# A two-helix minibinder against a SleB domain protein

A single tyrosine lies among the leucines of a largely helical site on the target, a cell wall hydrolase SleB domain-containing protein from Rhodospirillales. The structures here are models, so every effect on binding is a prediction, not a measurement.

Target sequence: MHDHPLSEQIDYLARTIYGEARGETDLGKQAVGWVVKNRANRGGWWGDDIVCVCVKPWQFSCWNENDPNRDKLLQVTLDDEVFAKCYSAALLVILDHCPDASVGSTHYHTRSVSPDWAKNKTPVGQIGSHLFYNDIQ

Starting binder, 64 residues: MEEEDEEAYRRIRKLLEEVEEVYEIVEGAAKRLRERGKKSSKFLEEILPQLSVLASEYYAIKRQ

Backbone model:
């Protein structure tokens, strides 16, 4: 977190929330933001800071070069009302000004999918469209 | 020890500058949204006091 300026950390997290959760409630946006922060805090394969976690290949499809939403992701600014809400959520997460609604989760998926890693696991919580897991290796 | 104190001071000053930068970004965007009649300006306006408190905390440490 110390290798990137605060404004850059918030911007990358906000764009990740925009790509992953822009239609979710404020709480759902915060929970996704916390998953990214929890991954960064654990480091290792995930990456050692928020920016590294956000852009690490295959973590968030919205950052993939061939993702249909990538151009919108890169172009959106705080003048967009939806992005403004994502930015607010990102800032609250980074500053620890909201509780970790994901309860320490490093994994989530939408209710419409059944990833193999989630088999035989009980989500720690559901917020909106997302199921969160804090016990995945 | 004096080198560690100087590094801590430089780090706190950098964090203060970074918080001030974020404040200006958020304040500018909130003004533009408000001028366009967008209600989402309130989300940004609500976080400005939190940034101000953080800046005040860094400033208090710097004065020591």
């Amino acid at each position: 977190m110390h290798d990137h300026p605060l404004s850059e950390q918030i911007d990358y997290l906000a764009r990740t929330i925009y790509g992953e959760a822009r239609g979710e409630t404020d709480l759902g946006k915060q929970a996704v933001g916390w998953v990214v922060k929890n991954r960064a805090n654990r480091g290792g394969w995930w990456g050692d800071d928020i920016v590294c976690v956000c852009v690490k290949p295959w973590q968030f499809s919205c950052w993939n070069e061939n993702d249909p939403n990538r151009d919108k992701l890169l172009q959106v600014t705080l003048d967009d009302e939806v992005f403004a809400k994502c930015y607010s959520a990102a800032l609250l997460v980074i500053l620890d000004h909201c509780p970790d609604a994901s309860v320490g989760s490093t994994h989530y998926h939408t209710r419409s999918v059944s990833p193999d890693w989630a088999k035989n696991k009980t989500p720690v919580g559901q917020i909106g469209s997302h199921l969160f897991y804090n016990d995945i290796q | 020890m004096e080198e560690e104190d100087e590094e801590a001071y430089r780090r706190i000053r950098k964090l203060l500058e970074e918080v001030e930068e974020v404040y200006e970004i958020v304040e500018g965007a909130a003004k533009r949204l408000r001028e366009r009649g967008k209600k989402s300006s309130k989300f940004l306006e609500e976080i400005l006091p939190q940034l101000s408190v953080l800046a005040s905390e860094y400033y208090a440490i710097k004065r020591q």

At the outset, the binder's first helix runs from target Pro5 and Leu6 toward Leu78 and Asp79. A loop passes target Glu81, and the second helix returns along Ala84, Ser88, Leu91 and Leu95 to His97. All substitutions are in the binder, and each mutant is built on and compared with the baseline, the best design so far.

## 1. Position 43

My guess is that phenylalanine 43 to valine greatly strengthens binding. Both side chains rest against target Lys85 from the second helix, and the backbone of binder Ser40 gains a hydrogen bond to target Glu81. The smaller side chain may let the neighboring loop settle closer. This mutant becomes the baseline.

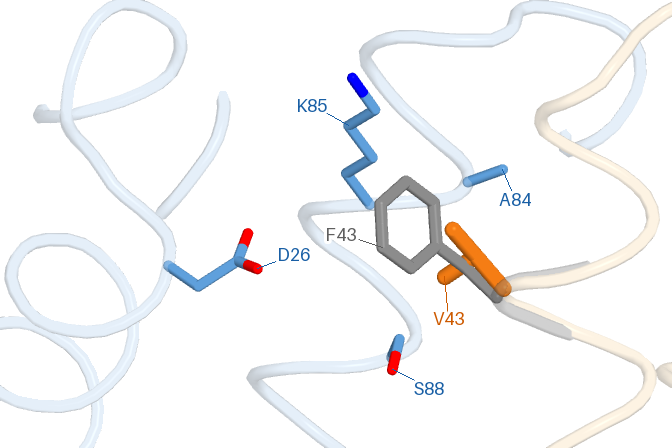
Phenylalanine 43 to valine near target Ala84, Lys85 and Ser88, with the old side chain gray, the new one orange and target residues blue. Throughout, dashed lines are the polar contacts of just the one model drawn; only those that persist from model to model count as bonds in the text.

## 2. Position 11

Arginine 11 to aspartate is probably indistinguishable from the baseline in predicted binding. Although Arg11, in the first helix, hydrogen-bonds to target His2 in the starting model, it has no lasting contact in the baseline, and neither does aspartate. That may be why the charge reversal is tolerated. Arg11 stays.

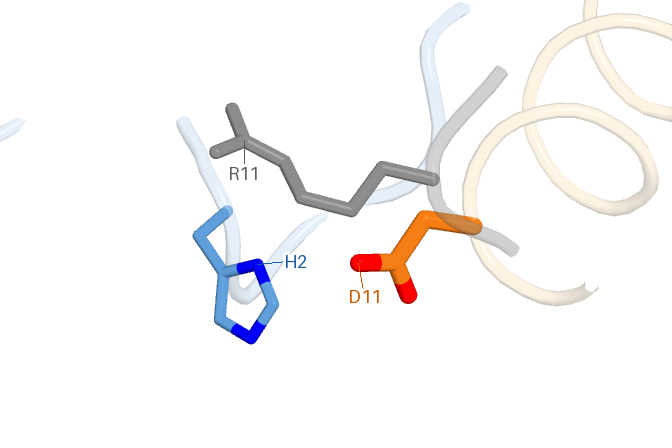
Arginine 11 to aspartate near target His2.

## 3. Positions 19, 37 and 54

This mutant combines valine 19 to isoleucine, glycine 37 to tyrosine and leucine 54 to isoleucine, and is predicted to bind more tightly than the baseline. Position 19 grazes target Leu6 as before, Tyr37 adds a light touch on target Asp79, and Ile54 keeps target Leu95 while also reaching His97.

Elsewhere, binder Val43 picks up target Ala84, and binder Glu57 hydrogen-bonds to target His97. Binder Glu21, Arg36 and Lys38 lose their respective contacts with target Ser7, Asp79 and Glu81. No single substitution can take the credit, and all three carry forward into the new baseline.

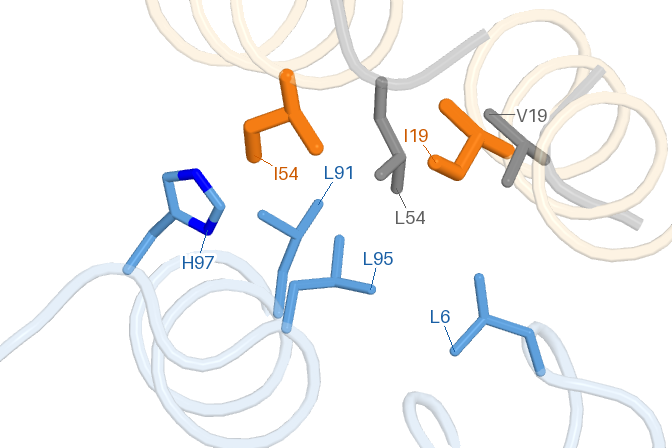
Leucine 54 to isoleucine and valine 19 to isoleucine, with target Leu6, Leu91, Leu95 and His97.

## 4. Positions 40, 44 and 55

I expect serine 40 to alanine, leucine 44 to arginine and alanine 55 to leucine together to weaken binding greatly. The mutant has no reliable placement on the target. Of the three original residues, only Leu44 holds a steady contact in the baseline, against target Leu78 and Ala84. It is the obvious suspect, though this mutant cannot separate the causes.

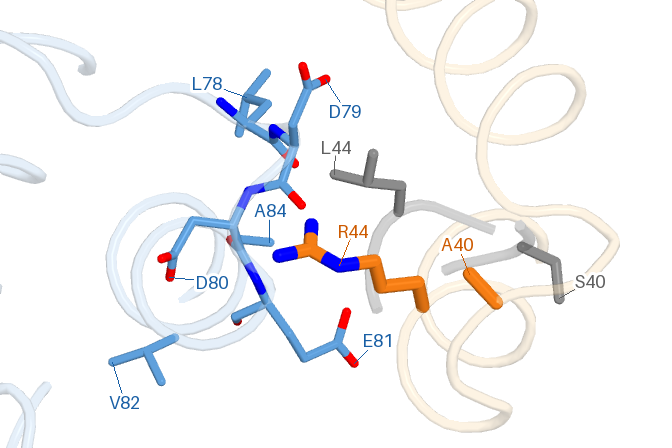
Leucine 44 to arginine and serine 40 to alanine, overlaid on the baseline pose near target Leu78, Glu81 and Ala84.

## 5. Position 44

Leucine 44 to arginine alone is expected to bind far more loosely than the baseline, and again the model finds no convincing complex. Leucine offers a compact, nonpolar surface to target Leu78 and Ala84. Arginine likely brings too much length and charge to that patch. Leu44 stays.

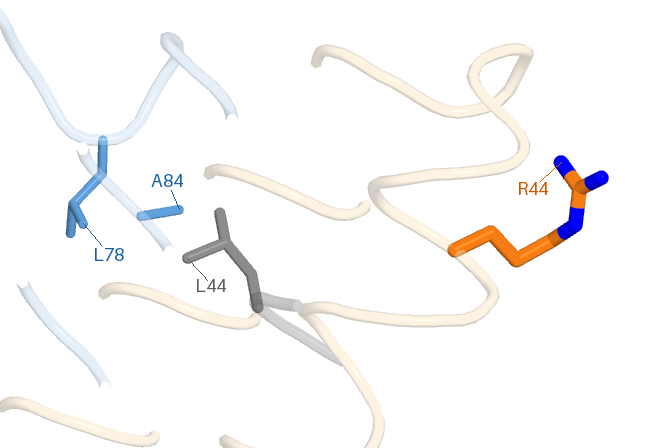
Leucine 44 to arginine, overlaid on the baseline pose beside target Leu78 and Ala84.

## 6. Position 40

With only serine 40 to alanine, the mutant is predicted to be a much looser binder, and its position on the target is uncertain. Ser40 has no steady target contact in this baseline, so contacts do not explain the result. Its hydroxyl may help shape the binder's loop. The serine is kept.

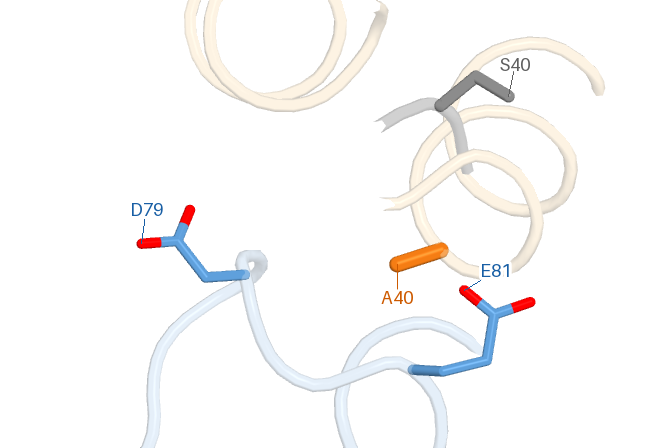
Serine 40 to alanine, overlaid on the baseline pose near target Asp79 and Glu81.

## 7. Position 18

My guess is that glutamate 18 to arginine severely weakens binding. From the first helix, Glu18 lies against target Pro5 and Leu6 and hydrogen-bonds to the Leu6 backbone. A carboxylate can accept a bond from a backbone amide, which arginine's side chain cannot. That may explain why the mutant has no dependable binding position. Glu18 stays.

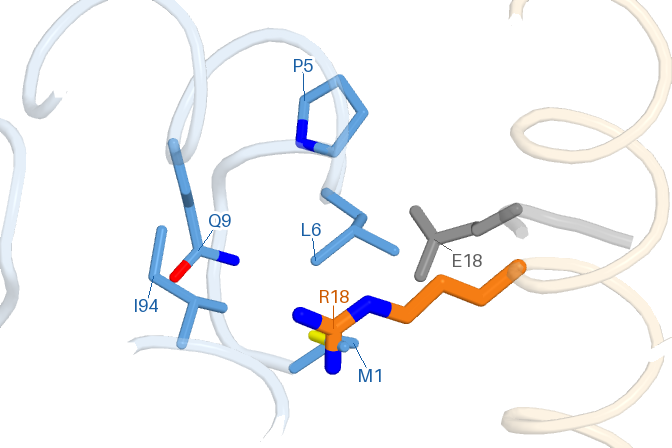
Glutamate 18 to arginine, overlaid on the baseline pose near target Pro5, Leu6 and Gln9.

## 8. Positions 18, 25 and 54

Glutamate 18 to tyrosine, isoleucine 25 to leucine and isoleucine 54 to serine are expected to make a far looser binder, for which no clear complex emerges. Tyrosine removes the carboxylate at the target's Leu6 backbone, and serine offers little nonpolar surface to target Leu95. Ile25 only brushes target Ser7, Leu78 and Tyr87. The blame cannot be divided, and none is kept.

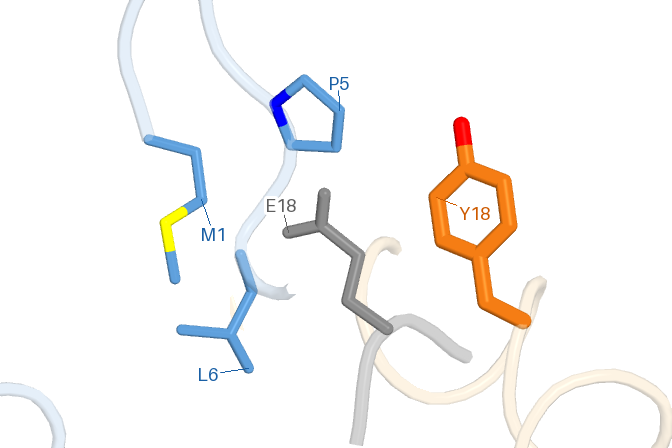
Glutamate 18 to tyrosine, overlaid on the baseline pose near target Met1, Pro5 and Leu6.

## 9. Position 5

The substitution here is aspartate 5 to lysine, and the mutant is predicted to bind about as tightly as the baseline. Neither residue engages the target from this early part of the first helix, so the charge appears to matter little. The baseline keeps Asp5.

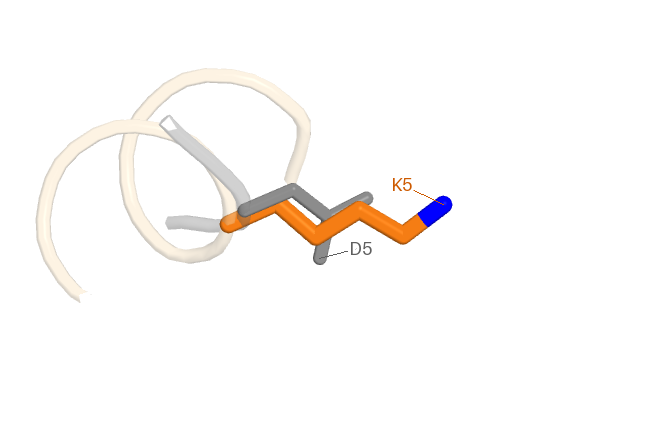
Aspartate 5 to lysine, with no target residue close enough to draw.

## 10. Position 44

I expect leucine 44 to methionine to weaken binding. Methionine still meets target Leu78 but loses Ala84. Nonpolar character seems to preserve the complex where arginine does not, while leucine's branched shape apparently covers both partners better than a flexible, unbranched chain. Leu44 stays.

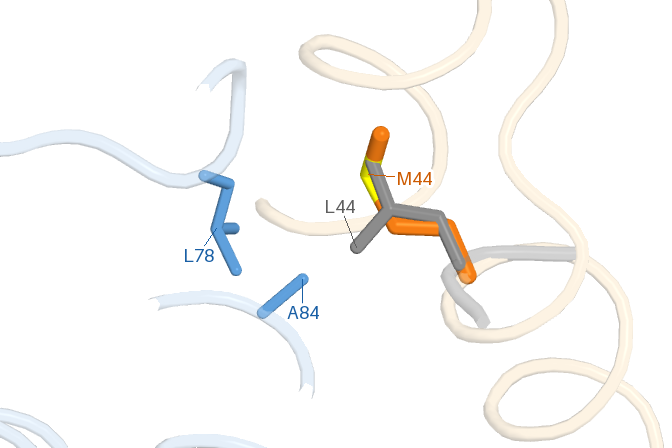
Leucine 44 to methionine beside target Leu78 and Ala84.

## 11. Position 26

Valine 26 to alanine is predicted to bind more loosely than the baseline. Val26 sits in the first helix against target Tyr87, the site's lone tyrosine. Alanine loses that contact and only skims target Leu78, which suggests that a methyl group is too short to reach the ring. Val26 stays.

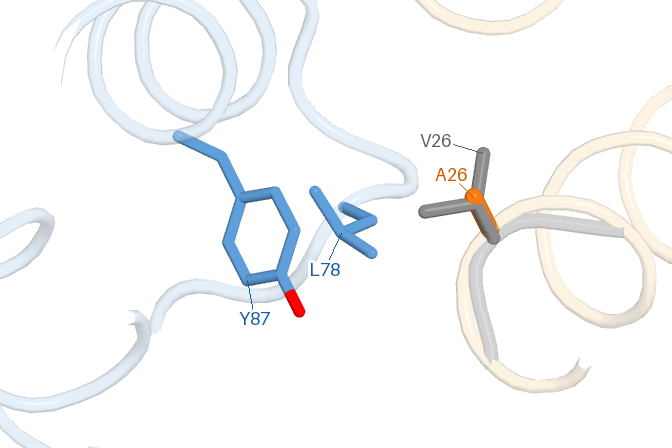
Valine 26 to alanine beside target Leu78 and Tyr87.

## 12. Positions 44, 50 and 57

Combining leucine 44 to arginine, glutamine 50 to aspartate and glutamate 57 to isoleucine gives a binder predicted to be much looser than the baseline, with no trustworthy pose. Gln50 only grazes target Ser88 and Leu92, and isoleucine cannot replace the hydrogen bond from Glu57 to target His97. Arg44 is disruptive enough alone, so the other two cannot be judged. All are dropped.

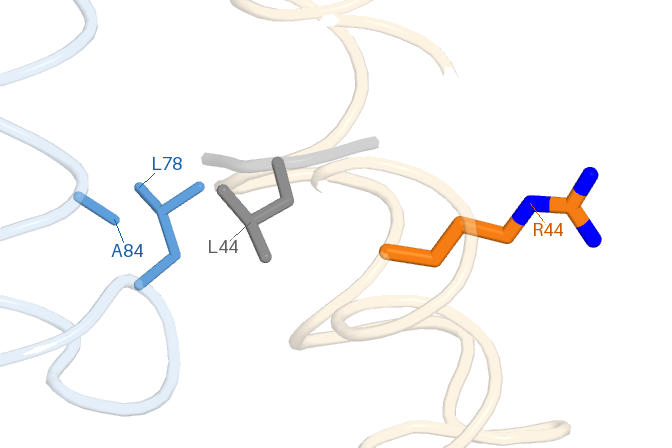
Leucine 44 to arginine, overlaid on the baseline pose next to target Leu78 and Ala84.

## 13. Positions 6, 33 and 40

My guess is that glutamate 6 to arginine, leucine 33 to alanine and serine 40 to alanine together weaken binding sharply. The model cannot place this mutant with confidence. Binder Glu6 has no steady contact, while Leu33 leans on target Asp79. Shortening Leu33 could cost packing, but Ala40 alone already produces this outcome. The baseline stands.

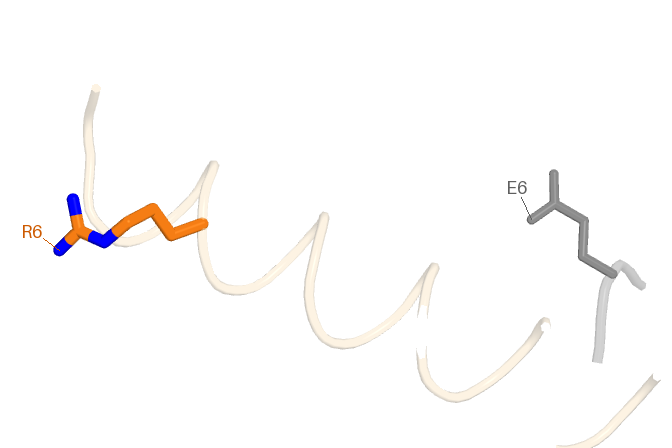
Glutamate 6 to arginine, overlaid on the baseline pose, with no target residue within drawing range.

## 14. Positions 44, 49 and 50

Leucine 44 to arginine, proline 49 to glycine and glutamine 50 to aspartate, as a set, are expected to loosen binding greatly, and the docking is again uncertain. Pro49 does not engage the target, and Gln50 does so only lightly. These two changes in the second helix fail to rescue Arg44, and nothing carries forward.

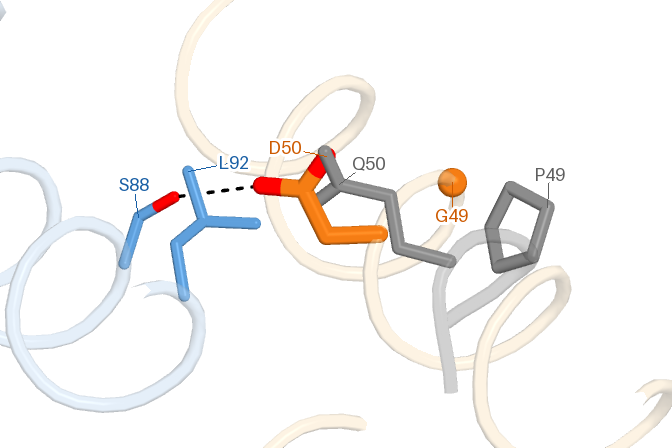
Glutamine 50 to aspartate and proline 49 to glycine near target Ser88 and Leu92.

## 15. Positions 26, 54 and 57

This mutant carries valine 26 to isoleucine, isoleucine 54 to leucine and glutamate 57 to phenylalanine, and is predicted to be looser than the baseline. Ile26 keeps target Tyr87, and Leu54 keeps target Leu95 and His97. Phe57 loses the hydrogen bond to His97, while binder Glu21 regains one to target Ser7. The lost bond is a plausible cause, though it is not isolated. The baseline stands.

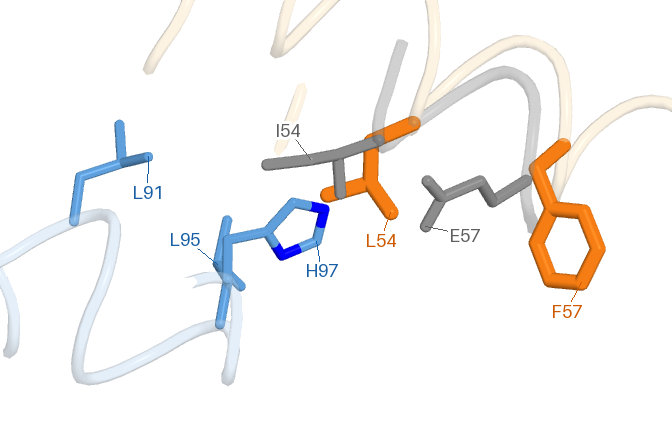
Isoleucine 54 to leucine and glutamate 57 to phenylalanine, with target Leu91, Leu95 and His97.

## 16. Position 37

I expect tyrosine 37 to phenylalanine to weaken binding greatly, as the mutant has no reliable bound arrangement. Tyr37, at the end of the first helix, makes only glancing contact with target Asp79. Its hydroxyl, the only group removed, may suit that acidic neighborhood, but so slight a contact does not explain the size of the effect. Tyr37 stays.

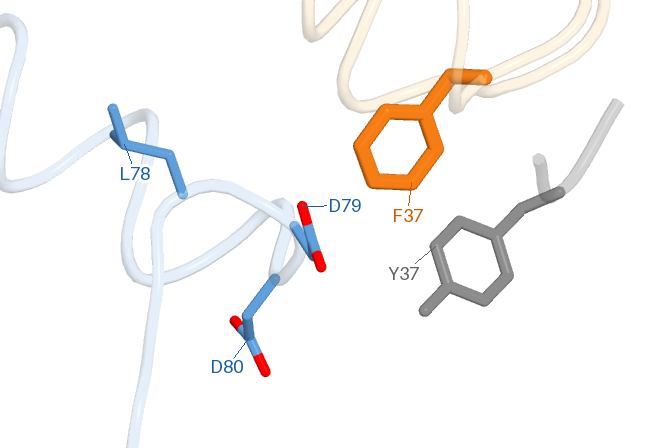
Tyrosine 37 to phenylalanine, overlaid on the baseline pose near target Leu78, Asp79 and Asp80.

## 17. Position 32

Arginine 32 to aspartate is predicted to be far looser than the baseline, with no well-defined complex. Arg32 forms a salt bridge from the first helix to target Asp79. Aspartate likely turns that attraction into repulsion, unlike the same swap at position 11, which has no steady partner. Arg32 stays.

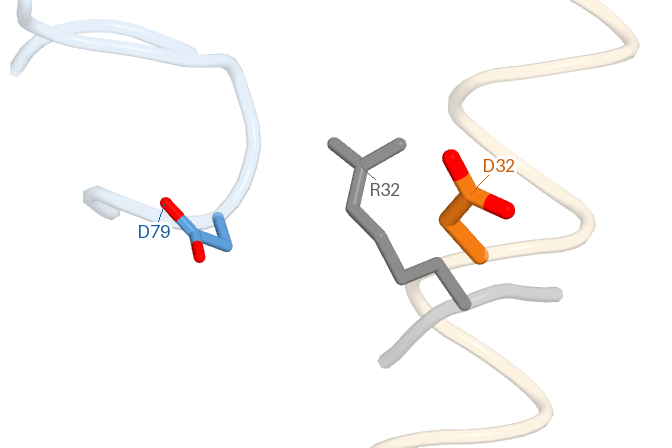
Arginine 32 to aspartate beside target Asp79.

## 18. Positions 33, 43 and 54

With leucine 33 to tryptophan, valine 43 to asparagine and isoleucine 54 to glutamine, the mutant is predicted to bind much more loosely and cannot be placed reliably. Tryptophan may crowd target Asp79, while polar amides replace the nonpolar groups against target Ala84, Lys85 and Leu95. Any of these could contribute, and none is kept.

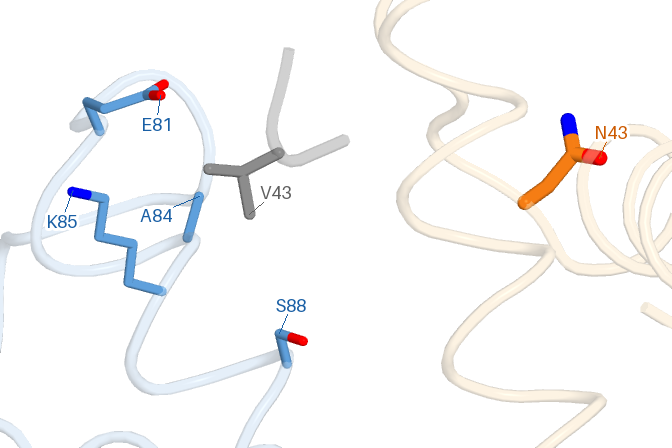
Valine 43 to asparagine, overlaid on the baseline pose near target Glu81, Ala84, Lys85 and Ser88.

## 19. Position 54

My guess is that isoleucine 54 to valine weakens binding. Valine still meets target Leu95 and His97, but with one less carbon it may fill the space less well. Farther away, binder Val26 loses target Tyr87 and binder Glu21 gains a hydrogen bond to target Ser7, hinting at a shift of the whole binder. Ile54 stays.

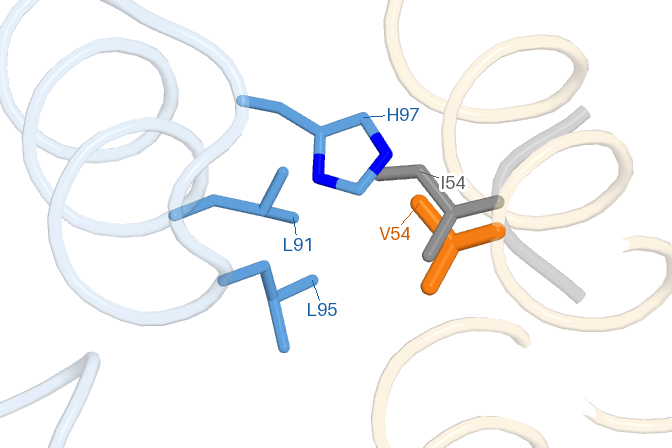
Isoleucine 54 to valine beside target Leu91, Leu95 and His97.

## The resulting design

The best design is mutant 3, which carries Ile19, Tyr37, Val43 and Ile54. Its interface is modeled with confidence, and it is predicted to bind far better than the start.

Final sequence: MEEEDEEAYRRIRKLLEEIEEVYEIVEGAAKRLRERYKKSSKVLEEILPQLSVIASEYYAIKRQ

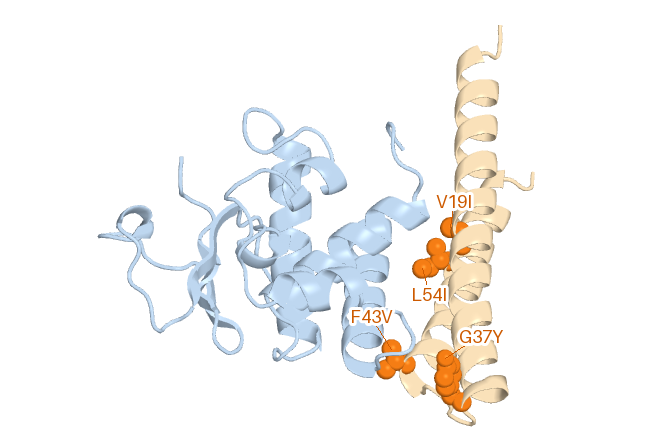
The final complex, with the target pale blue, the binder pale orange and the side chains changed from the start as orange spheres.

## What this target wants

The predictions favor medium-sized aliphatic side chains along both helices. In the first, binder Val22 covers target Leu6, Ser7 and Ile10, Val26 meets Tyr87, and Ala29 and Leu33 meet Leu78 and Asp79. In the second, binder Val43 lies on target Ala84 and Lys85, Leu44 on Leu78 and Ala84, Ile47 on Ser88, Leu51 on Leu91, and Ile54 on Leu95 and His97. Single substitutions favor valine over alanine at 26, valine over phenylalanine at 43, leucine over methionine or arginine at 44, and isoleucine over valine at 54.

Polar partners frame this core: binder Glu18 at the target's Leu6 backbone, Arg32 at target Asp79, Ser41 at target Glu81, and Glu57 at target His97. Of these, only Glu18 and Arg32 are tested alone.

The models argue against reversing the charge at 18 or 32, placing arginine at 44, or removing the hydroxyl of Tyr37 or Ser40, even though those two hardly engage the target. Charge at binder positions 5 and 11 appears free to vary.